Substitutions in an antibody Fv against an archaeal MIP18 family-like protein

The target is a MIP18 family-like domain-containing protein from Archaea.

Target sequence: MTTLEDEVFSRLRSIRDPVSGAPAIPLLLTVNVQDLGDGLVRIVISPRDPYSPTLLSYAEAVKSVALKVAGVKKILIECRNHVMADLINMRLNQGP

Starting Fv, with VH and VL each numbered sequentially: VH: EVKLQESGPGLVAPSQSLSITCTVSGFSLTSYFVNWVRQPPGKGLEWLGMISKDGNSNYNSALKSRLSISKDNSKSQVFLKMNSLQTDDTARYYCARVESKGGLPLMPYWGQGTSVTVSS VL: DIELTQSPASLAVSLGQRATISCRASKSLLLFGNYYLFWYQQKPGQPPKLLIYLASNRESGVPDRFWGSGSGTDFTLNIHPVEEEDAATYYCQHTYSSPLTFGAGTKLEIK

The predicted pose of the binder on its target:
């Protein structure tokens, strides 16, 4: 039996480091996926590099990929363990 | 009244381990990242690694096989451990608080540093 | 790893004159519209003191005779007029990504 959390996590493994071609998860970042019900999914992202210059780009990719999973209607996304997390999270909440 | 103070062994023999404690006051380790930096005598500064407010550590890749950074939030202490010391590990070791001023990673607060000499 | 190349390694400047210190990064330090380049002053027996953040902003309490400029990969720290208390070693540093790296330092002497 596959949960929505498992399906989202499995789909996120398709995100690649463009330099190495390896999966970005868990090599560059870790994620925690929580199904909050009614199509609402929370994803918490923690980068391996707390100074990562690319965290925002990966977080945007995570949001985009997760929204394509059947049963997902809305994503709540939060980056942690980054020295600029507040700035990054503010930018993630701009726009649709 | 933000303060950081390093304490360490002073003199260490080659091949032994180094343990340094950074004791902080005036802020909580659950709210700030802490960097470790060293400076060999008469030379420049080298970043060693850091610990996040959530306790996740990140290391300079050149040294990561020998480094461990941890903390005890309740004691307001950050710990640096380095194994397999060589004479070129002789340096002054600093801890520094990472600020989140408007989301910017500043280091305006440093400890005085502790001198470590690796000598037989 | 991002290398920061400082020049000159040392300089001697007369009181009241301008000191100019260069830092060149091995790649652009641009992120979110800012350059993540910092300048520190270090006097003997003291920890480094933050002077300039994001290439051109003075830290609180730093006199306006210190100013930073630059873009992309090329940055400068200027001190004008130079005063006796400015005798120190100056380092550039970046926070663009791990590992954080410092320039090798520039020693300023007052002649």
């Amino acid at each position: 039996m596959t949960t929505l959390e498992d399906e989202v996590f499995s789909r996120l493994r398709s995100i690649r480091d463009p330099v190495s071609g390896a999966p970005a998860i868990p090599l560059l970042l870790t994620v925690n996926v929580q199904d909050l019900g009614d199509g609402l999914v929370r994803i918490v992202i923690s980068p391996r590099d707390p100074y990562s210059p690319t965290l925002l780009s990966y977080a945007e990719a995570v949001k985009s990929v997760a929204l394509k999973v059947a049963g997902v209607k809305k994503i709540l996304i939060e980056c942690r363990n980054h020295v600029m997390a507040d700035l990054i999270n503010m930018r993630l909440n701009q726009g649709p | 009244e933000v303060k950081l103070q390093e304490s360490g062994p002073g003199l260490v023999a080659p091949s032994q381990s180094l343990s340094i404690t950074c004791t902080v006051s005036g802020f909580s380790l659950t709210s700030y990242f802490v960097n470790w930096v060293r400076q060999p005598p008469g030379k420049g500064l080298e970043w060693l690694g850091m610990i996040s407010k959530d306790g996740n550590s990140n290391y300079n890749s050149a040294l990561k096989s020998r480094l461990s950074i941890s903390k005890d939030n309740s004691k307001s202490q950050v710990f640096l451990k380095m194994n397999s010391l060589q004479t070129d590990d002789t340096a002054r070791y600093y801890c520094a608080r990472v600020e989140s001023k408007g989301g910017l990673p500043l280091m305006p607060y440093w400890g005085q540093g502790t001198s470590v000499t690796v000598s037989s | 790893d991002i290398e920061l190349t400082q020049s000159p390694a040392s300089l001697a400047v007369s009181l009241g004159q301008r000191a100019t210190i260069s830092c060149r990064a091995s790649k652009s330090l641009l992120l979110f519209g800012n350059y993540y380049l910092f300048w520190y002053q270090q006097k003997p027996g003291q920890p480094p003191k933050l002077l300039i953040y994001l290439a051109s902003n003075r830290e609180s309490g730093v006199p306006d005779r210190f100013w930073g400029s630059g873009s992309g990969t090329d940055f400068t720290l200027n001190i004008h007029p130079v005063e006796e208390e400015d005798a120190a070693t100056y380092y550039c540093q970046h926070t663009y990504s791990s590992p954080l790296t410092f320039g090798a330092g520039t020693k300023l002497e007052i002649k």

All structures and binding effects here are computed predictions, and experiments might show otherwise.

(1) The first mutant is VL Ser98Asp/Leu100Tyr. VL Ser98 hydrogen-bonds to target Asp49, and VL Leu100 rests against target Tyr51. The pair leaves the predicted hold on the target far looser than that of the starting design. No reliable pose emerges, but a carboxylate could repel target Asp49, and a larger ring could crowd target Tyr51.

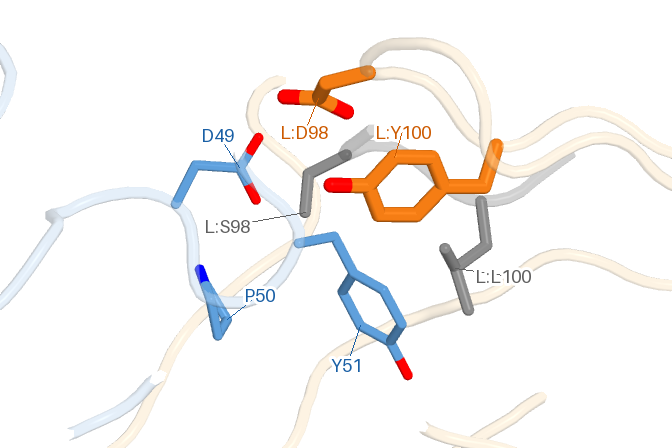
VL Ser98Asp/Leu100Tyr overlaid on the earlier pose near target Asp49, Pro50 and Tyr51, with old side chains gray, new ones orange and target residues blue. In every panel, a dashed line is a polar contact in that particular model; some don't hold up in repeat predictions, and the text doesn't count them.

(2) In VH Asn35Tyr/Asn58Trp, the first asparagine hydrogen-bonds to target Tyr51, while the second bonds to the target Arg48 backbone and touches Pro50. With both replaced, binding is predicted to be greatly reduced. The complex cannot be modelled with confidence; two bulky rings may be more than this surface accommodates.

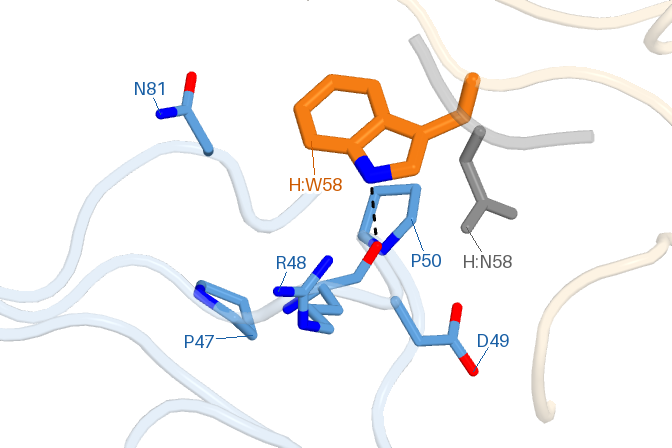
VH Asn58Trp beside target Arg48, Pro50 and Asn81.

(3) VH Phe33Leu/VL Ser98Gly replaces a ring lying on target Asn81, His82 and Val83, and the serine bonded to target Asp49. The change greatly weakens predicted binding. The new contacts are uncertain, and losing either the flat aromatic surface or the hydroxyl could be responsible.

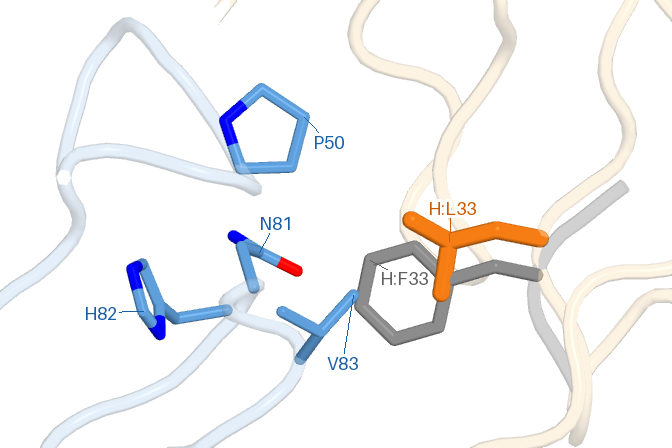
VH Phe33Leu beside target Asn81, His82 and Val83.

(4) VH Phe33Lys/VL Phe32Tyr alters the same VH ring and a VL ring that contacts target Leu56, Met84, Leu87 and Arg91. With these introduced, computed affinity falls sharply. No dependable pose is found, though a charged lysine is plausibly a poor partner for nonpolar target Val83.

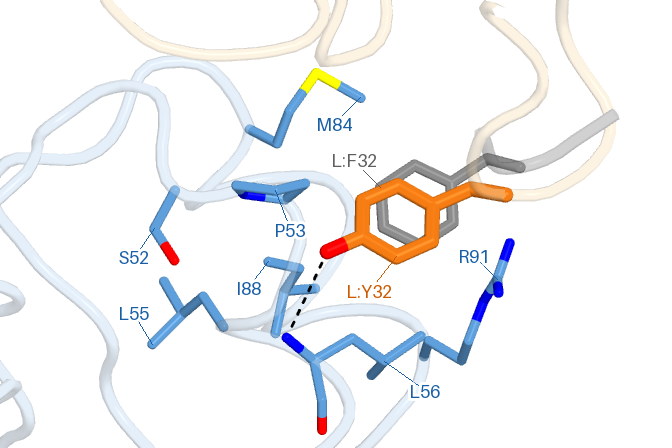
VL Phe32Tyr near target Leu56, Met84, Ile88 and Arg91.

(5) VH Ser100Ala/VL Tyr36Trp changes a serine that grazes target Val83 and Asp86, and a tyrosine set against target Met84. This mutant is expected to underperform the running best, still the starting design. The tryptophan keeps the Met84 contact, and the alanine brushes only Val83. These small differences do not clearly explain the loss.

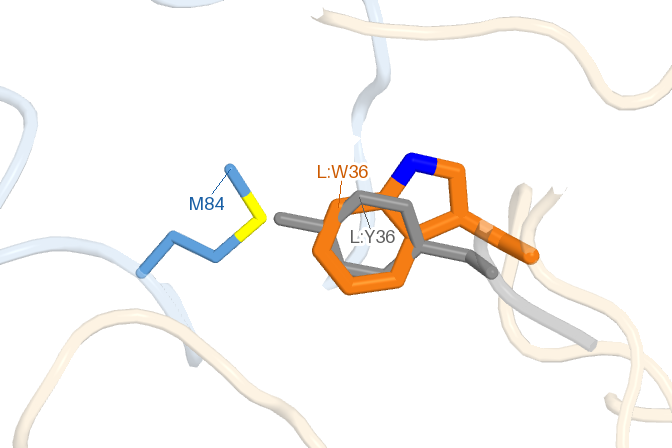
VL Tyr36Trp beside target Met84.

(6) VH Asn58Met/VL Tyr96Ile replaces the asparagine at target Arg48 and Pro50, and a tyrosine lying on target Pro53. The modelled hold on the target becomes far looser. Without a trustworthy pose the cause is uncertain, but aromatic faces pair well with proline, and branched isoleucine may not reproduce that fit.

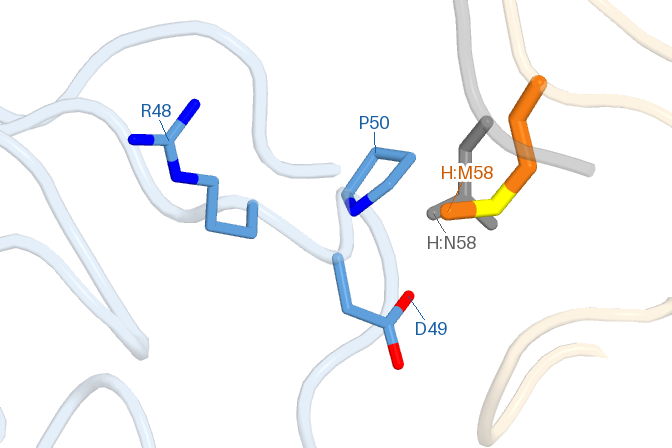
VH Asn58Met near target Arg48, Asp49 and Pro50.

(7) VH Asn35Phe/VL Phe32Asn exchanges the hydrogen-bond partner of target Tyr51 and the ring on the target patch around Leu56 and Met84. With both applied, predicted binding is much reduced, and no pose is well defined. Phenylalanine cannot supply the hydrogen bond, while asparagine probably suits the greasy patch poorly.

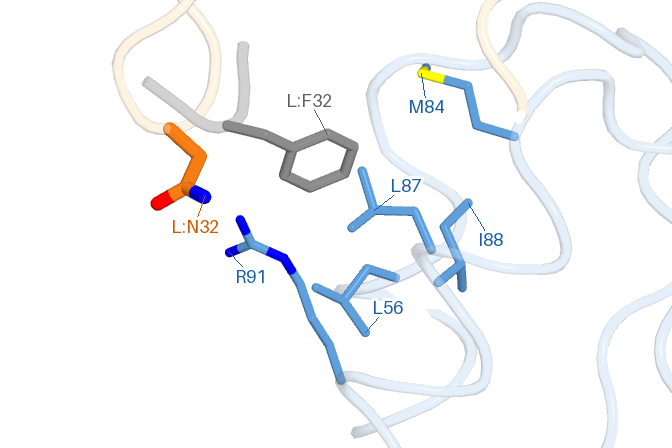
VL Phe32Asn overlaid on the earlier pose near target Leu56, Met84 and Leu87.

(8) VH Ser52Arg/VL Phe32Gln changes a serine hydrogen-bonded to target Asn81, along with the same VL ring. The pair weakens predicted binding. The arginine bonds to the target Pro47 backbone and leans on Pro50 and Asn81, but target Asn81 loses its hydrogen bonds from VH positions 52 and 56. The glutamine retains only target Leu56. The disturbed polar network, an amide on a nonpolar patch, or both may account for this.

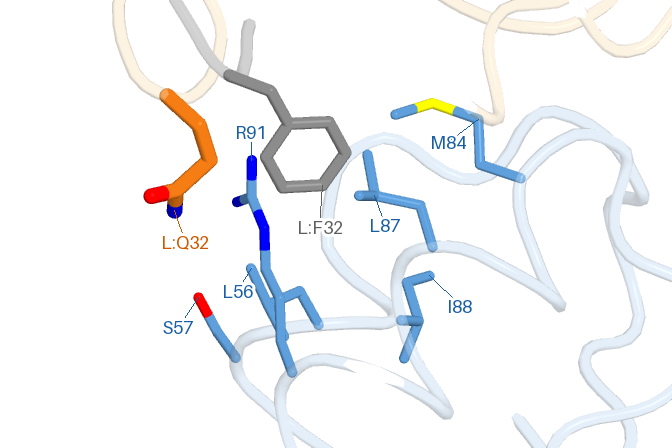
VL Phe32Gln near target Leu56, Met84, Leu87 and Arg91.

(9) VL Leu31Val/Thr95Ser shortens side chains that touch target Pro53 and Tyr51, respectively. With these introduced, predicted affinity rises, and the mutant becomes the running best. Both contacts persist, while VL Phe32 loses touch with target Arg91. The contacts do not explain the gain, although smaller residues might let the target loop settle more easily.

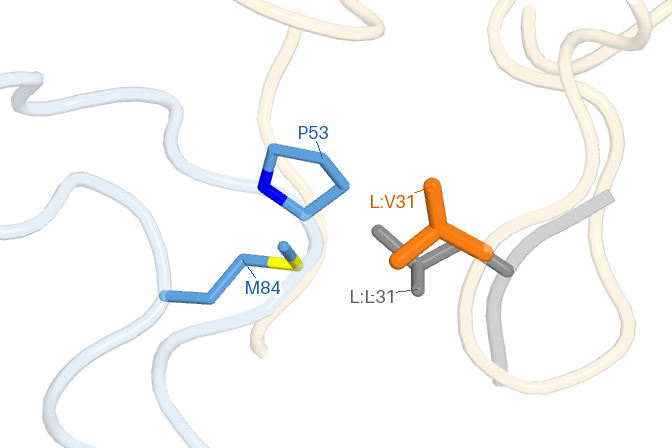
VL Leu31Val near target Pro53 and Met84.

(10) VL Ser95Asn/Tyr96His alters neighbours that meet target Tyr51 and Pro53, respectively. With this pair included, the binder is expected to fall short of the running best. Both contacts remain, but VH Val98 no longer rests on target Val83. Asparagine may be too large at its site, or histidine may cover the proline less well.

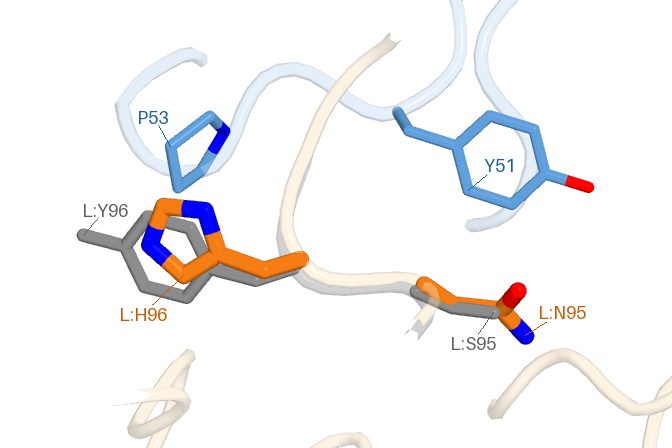
VL Ser95Asn/Tyr96His beside target Tyr51 and Pro53.

(11) VH Lys53Tyr/VL Phe32Tyr replaces a lysine that just reaches target Asp86 and a ring now touching target Leu56, Met84 and Ile88. The predicted hold stays about as it was, and neither substitution is kept. VH Tyr53 and VL Tyr32 hydrogen-bond to the target backbone at Asn81 and Leu56, respectively. VH Asp54 gains a salt bridge to target Arg80 and a bond to Asn81, from which VH Asn56 withdraws. The new polar contacts may only repay that loss and the cost of shedding water.

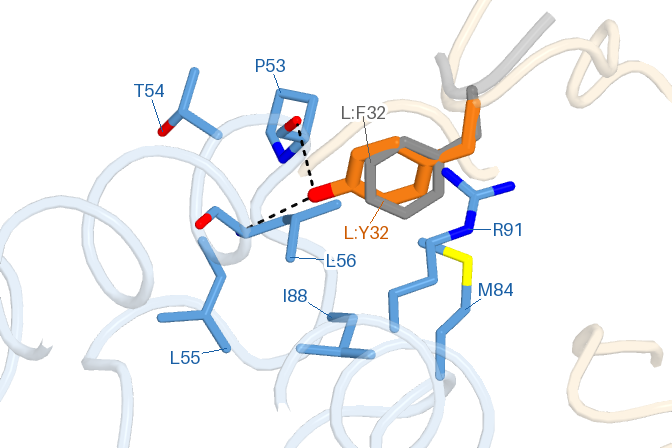
VL Phe32Tyr near target Leu56, Met84, Ile88 and Arg91.

(12) VH Phe33Leu/VL Phe32Tyr combines the same VL substitution with replacement of the ring on target Asn81, His82 and Val83. With both applied, computed binding is greatly reduced. VL Tyr32 again bonds to target Leu56, but the leucine only skims target Val83. VH Met50, Val98 and Pro105 also lose contact with target Tyr51, Val83 and Met84, respectively. Comparison with mutant 11 suggests that VH Phe33 helps seat the interface, though its substitution is not tested alone.

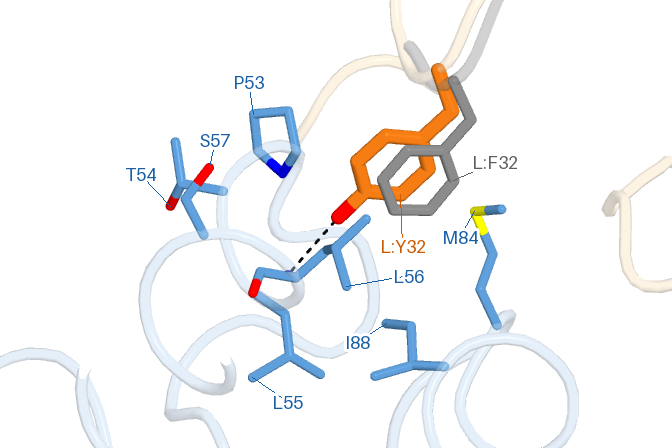
VL Phe32Tyr near target Leu56, Met84 and Ile88.

(13) VH Asn58Phe/Ser100Asn changes the asparagine at target Arg48 and Pro50, and a serine that now has no stable contact. The pair strengthens predicted binding and joins the running best. The phenylalanine gives up the backbone hydrogen bond and spreads over target Arg48, Pro50 and Asn81, while VH Asn100 grazes target Val83. Broader packing plausibly outweighs the lost bond. Mutants 2 and 6 may therefore have suffered from their partner substitutions or from side-chain shape at VH 58.

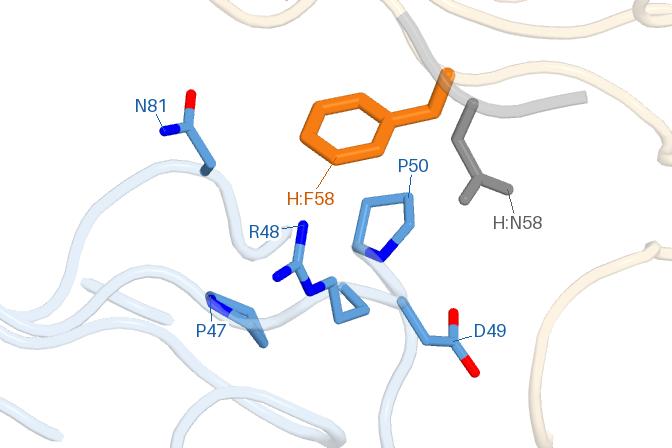
VH Asn58Phe beside target Arg48, Pro50 and Asn81.

(14) VH Ser52Gly/Gly103Val replaces the serine bonded to target Asn81 and a glycine lightly touching target Val83, Met84 and Leu87. With these introduced, modelled affinity falls steeply. VH Gly52 makes no lasting contact, and the valine merely brushes target Met84. The missing hydroxyl may matter, and valine could also strain a loop shape that glycine permits.

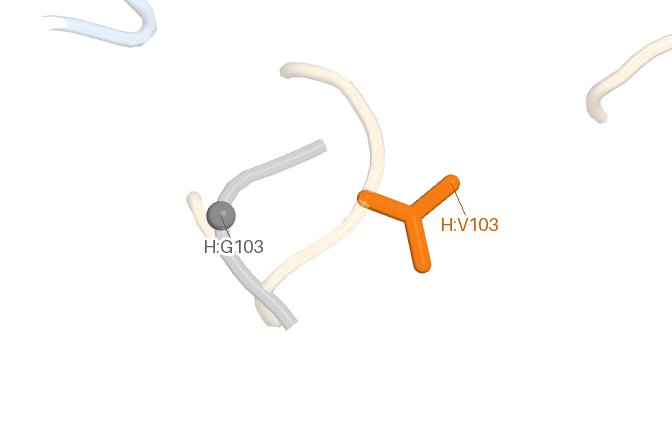
VH Gly103Val, with the earlier binder overlaid on the new pose and no target residue near enough to draw.

(15) VH Lys53Val/VL Ser95Ile changes a lysine that now forms a salt bridge with target Asp86, and the serine against target Tyr51. This mutant is predicted to underperform the running best. The valine has no steady partner, whereas the isoleucine still meets Tyr51. Loss of the charge pair and crowding of the tyrosine are both plausible causes.

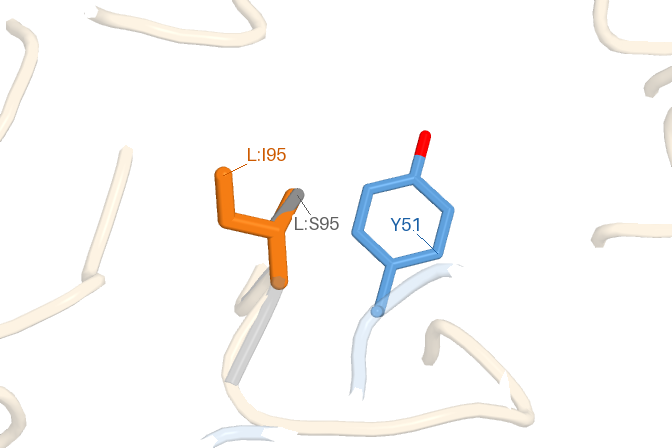
VL Ser95Ile beside target Tyr51.

(16) VH Asp54Glu/VL Phe32Leu replaces an aspartate that scarcely reaches target Arg80 and Asn81, and the ring now on target Leu56 and Met84. The predicted hold becomes tighter, and both substitutions are kept. The glutamate lies along target Arg80 and Asn81 and hydrogen-bonds to the Asn81 backbone, while the leucine touches only target Leu56. The longer acid probably has better reach, and leucine preserves nonpolar character, but their contributions cannot be separated.

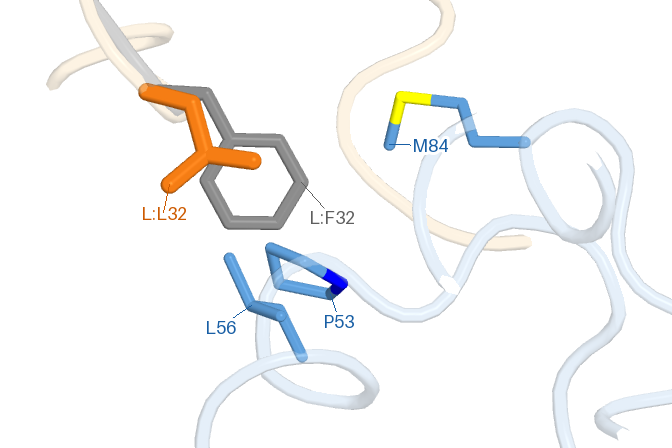
VL Phe32Leu near target Pro53, Leu56 and Met84.

Mutant 16 is the best design overall, with a confidently modelled interface and predicted binding far better than at the start. It carries VH Asp54Glu/Asn58Phe/Ser100Asn and VL Leu31Val/Phe32Leu/Thr95Ser.

Final sequence: VH: EVKLQESGPGLVAPSQSLSITCTVSGFSLTSYFVNWVRQPPGKGLEWLGMISKEGNSFYNSALKSRLSISKDNSKSQVFLKMNSLQTDDTARYYCARVENKGGLPLMPYWGQGTSVTVSS VL: DIELTQSPASLAVSLGQRATISCRASKSLLVLGNYYLFWYQQKPGQPPKLLIYLASNRESGVPDRFWGSGSGTDFTLNIHPVEEEDAATYYCQHSYSSPLTFGAGTKLEIK

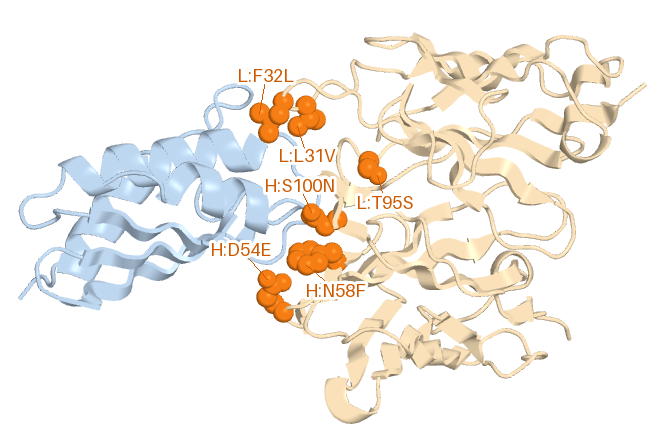
The final complex, with the target pale blue, the binder pale orange and side chains that differ from the start as orange spheres.

Because all substitutions come in pairs, preferences at single positions are inferences. Along the target loop from Arg48 to Pro53, the predictions favor phenylalanine at VH 58 over target Pro50, serine at VL 98 for target Asp49, and VL Tyr96 and Val31 against target Pro53. Target Tyr51 is best served by a hydrogen bond from VH Asn35, a small residue at VL 95, and nonpolar packing from VH Met50, VH Pro105 and VL Leu100.

Along the target loop from Arg80 to Met84, they favor an aromatic ring at VH 33, with VH Ser52, Glu54 and Asn56 hydrogen-bonding to target Asn81 and VL Tyr36 on target Met84. On the nearby helices, lysine at VH 53 complements target Asp86, and leucine at VL 32 suffices for target Leu56. The predictions disfavor designs with rings at VH 35 or VL 100, an acid facing target Asp49, amides at VL 32, added bulk at VL 95 or VH 103, or the loss of VH Phe33, VH Ser52 or VL Tyr96.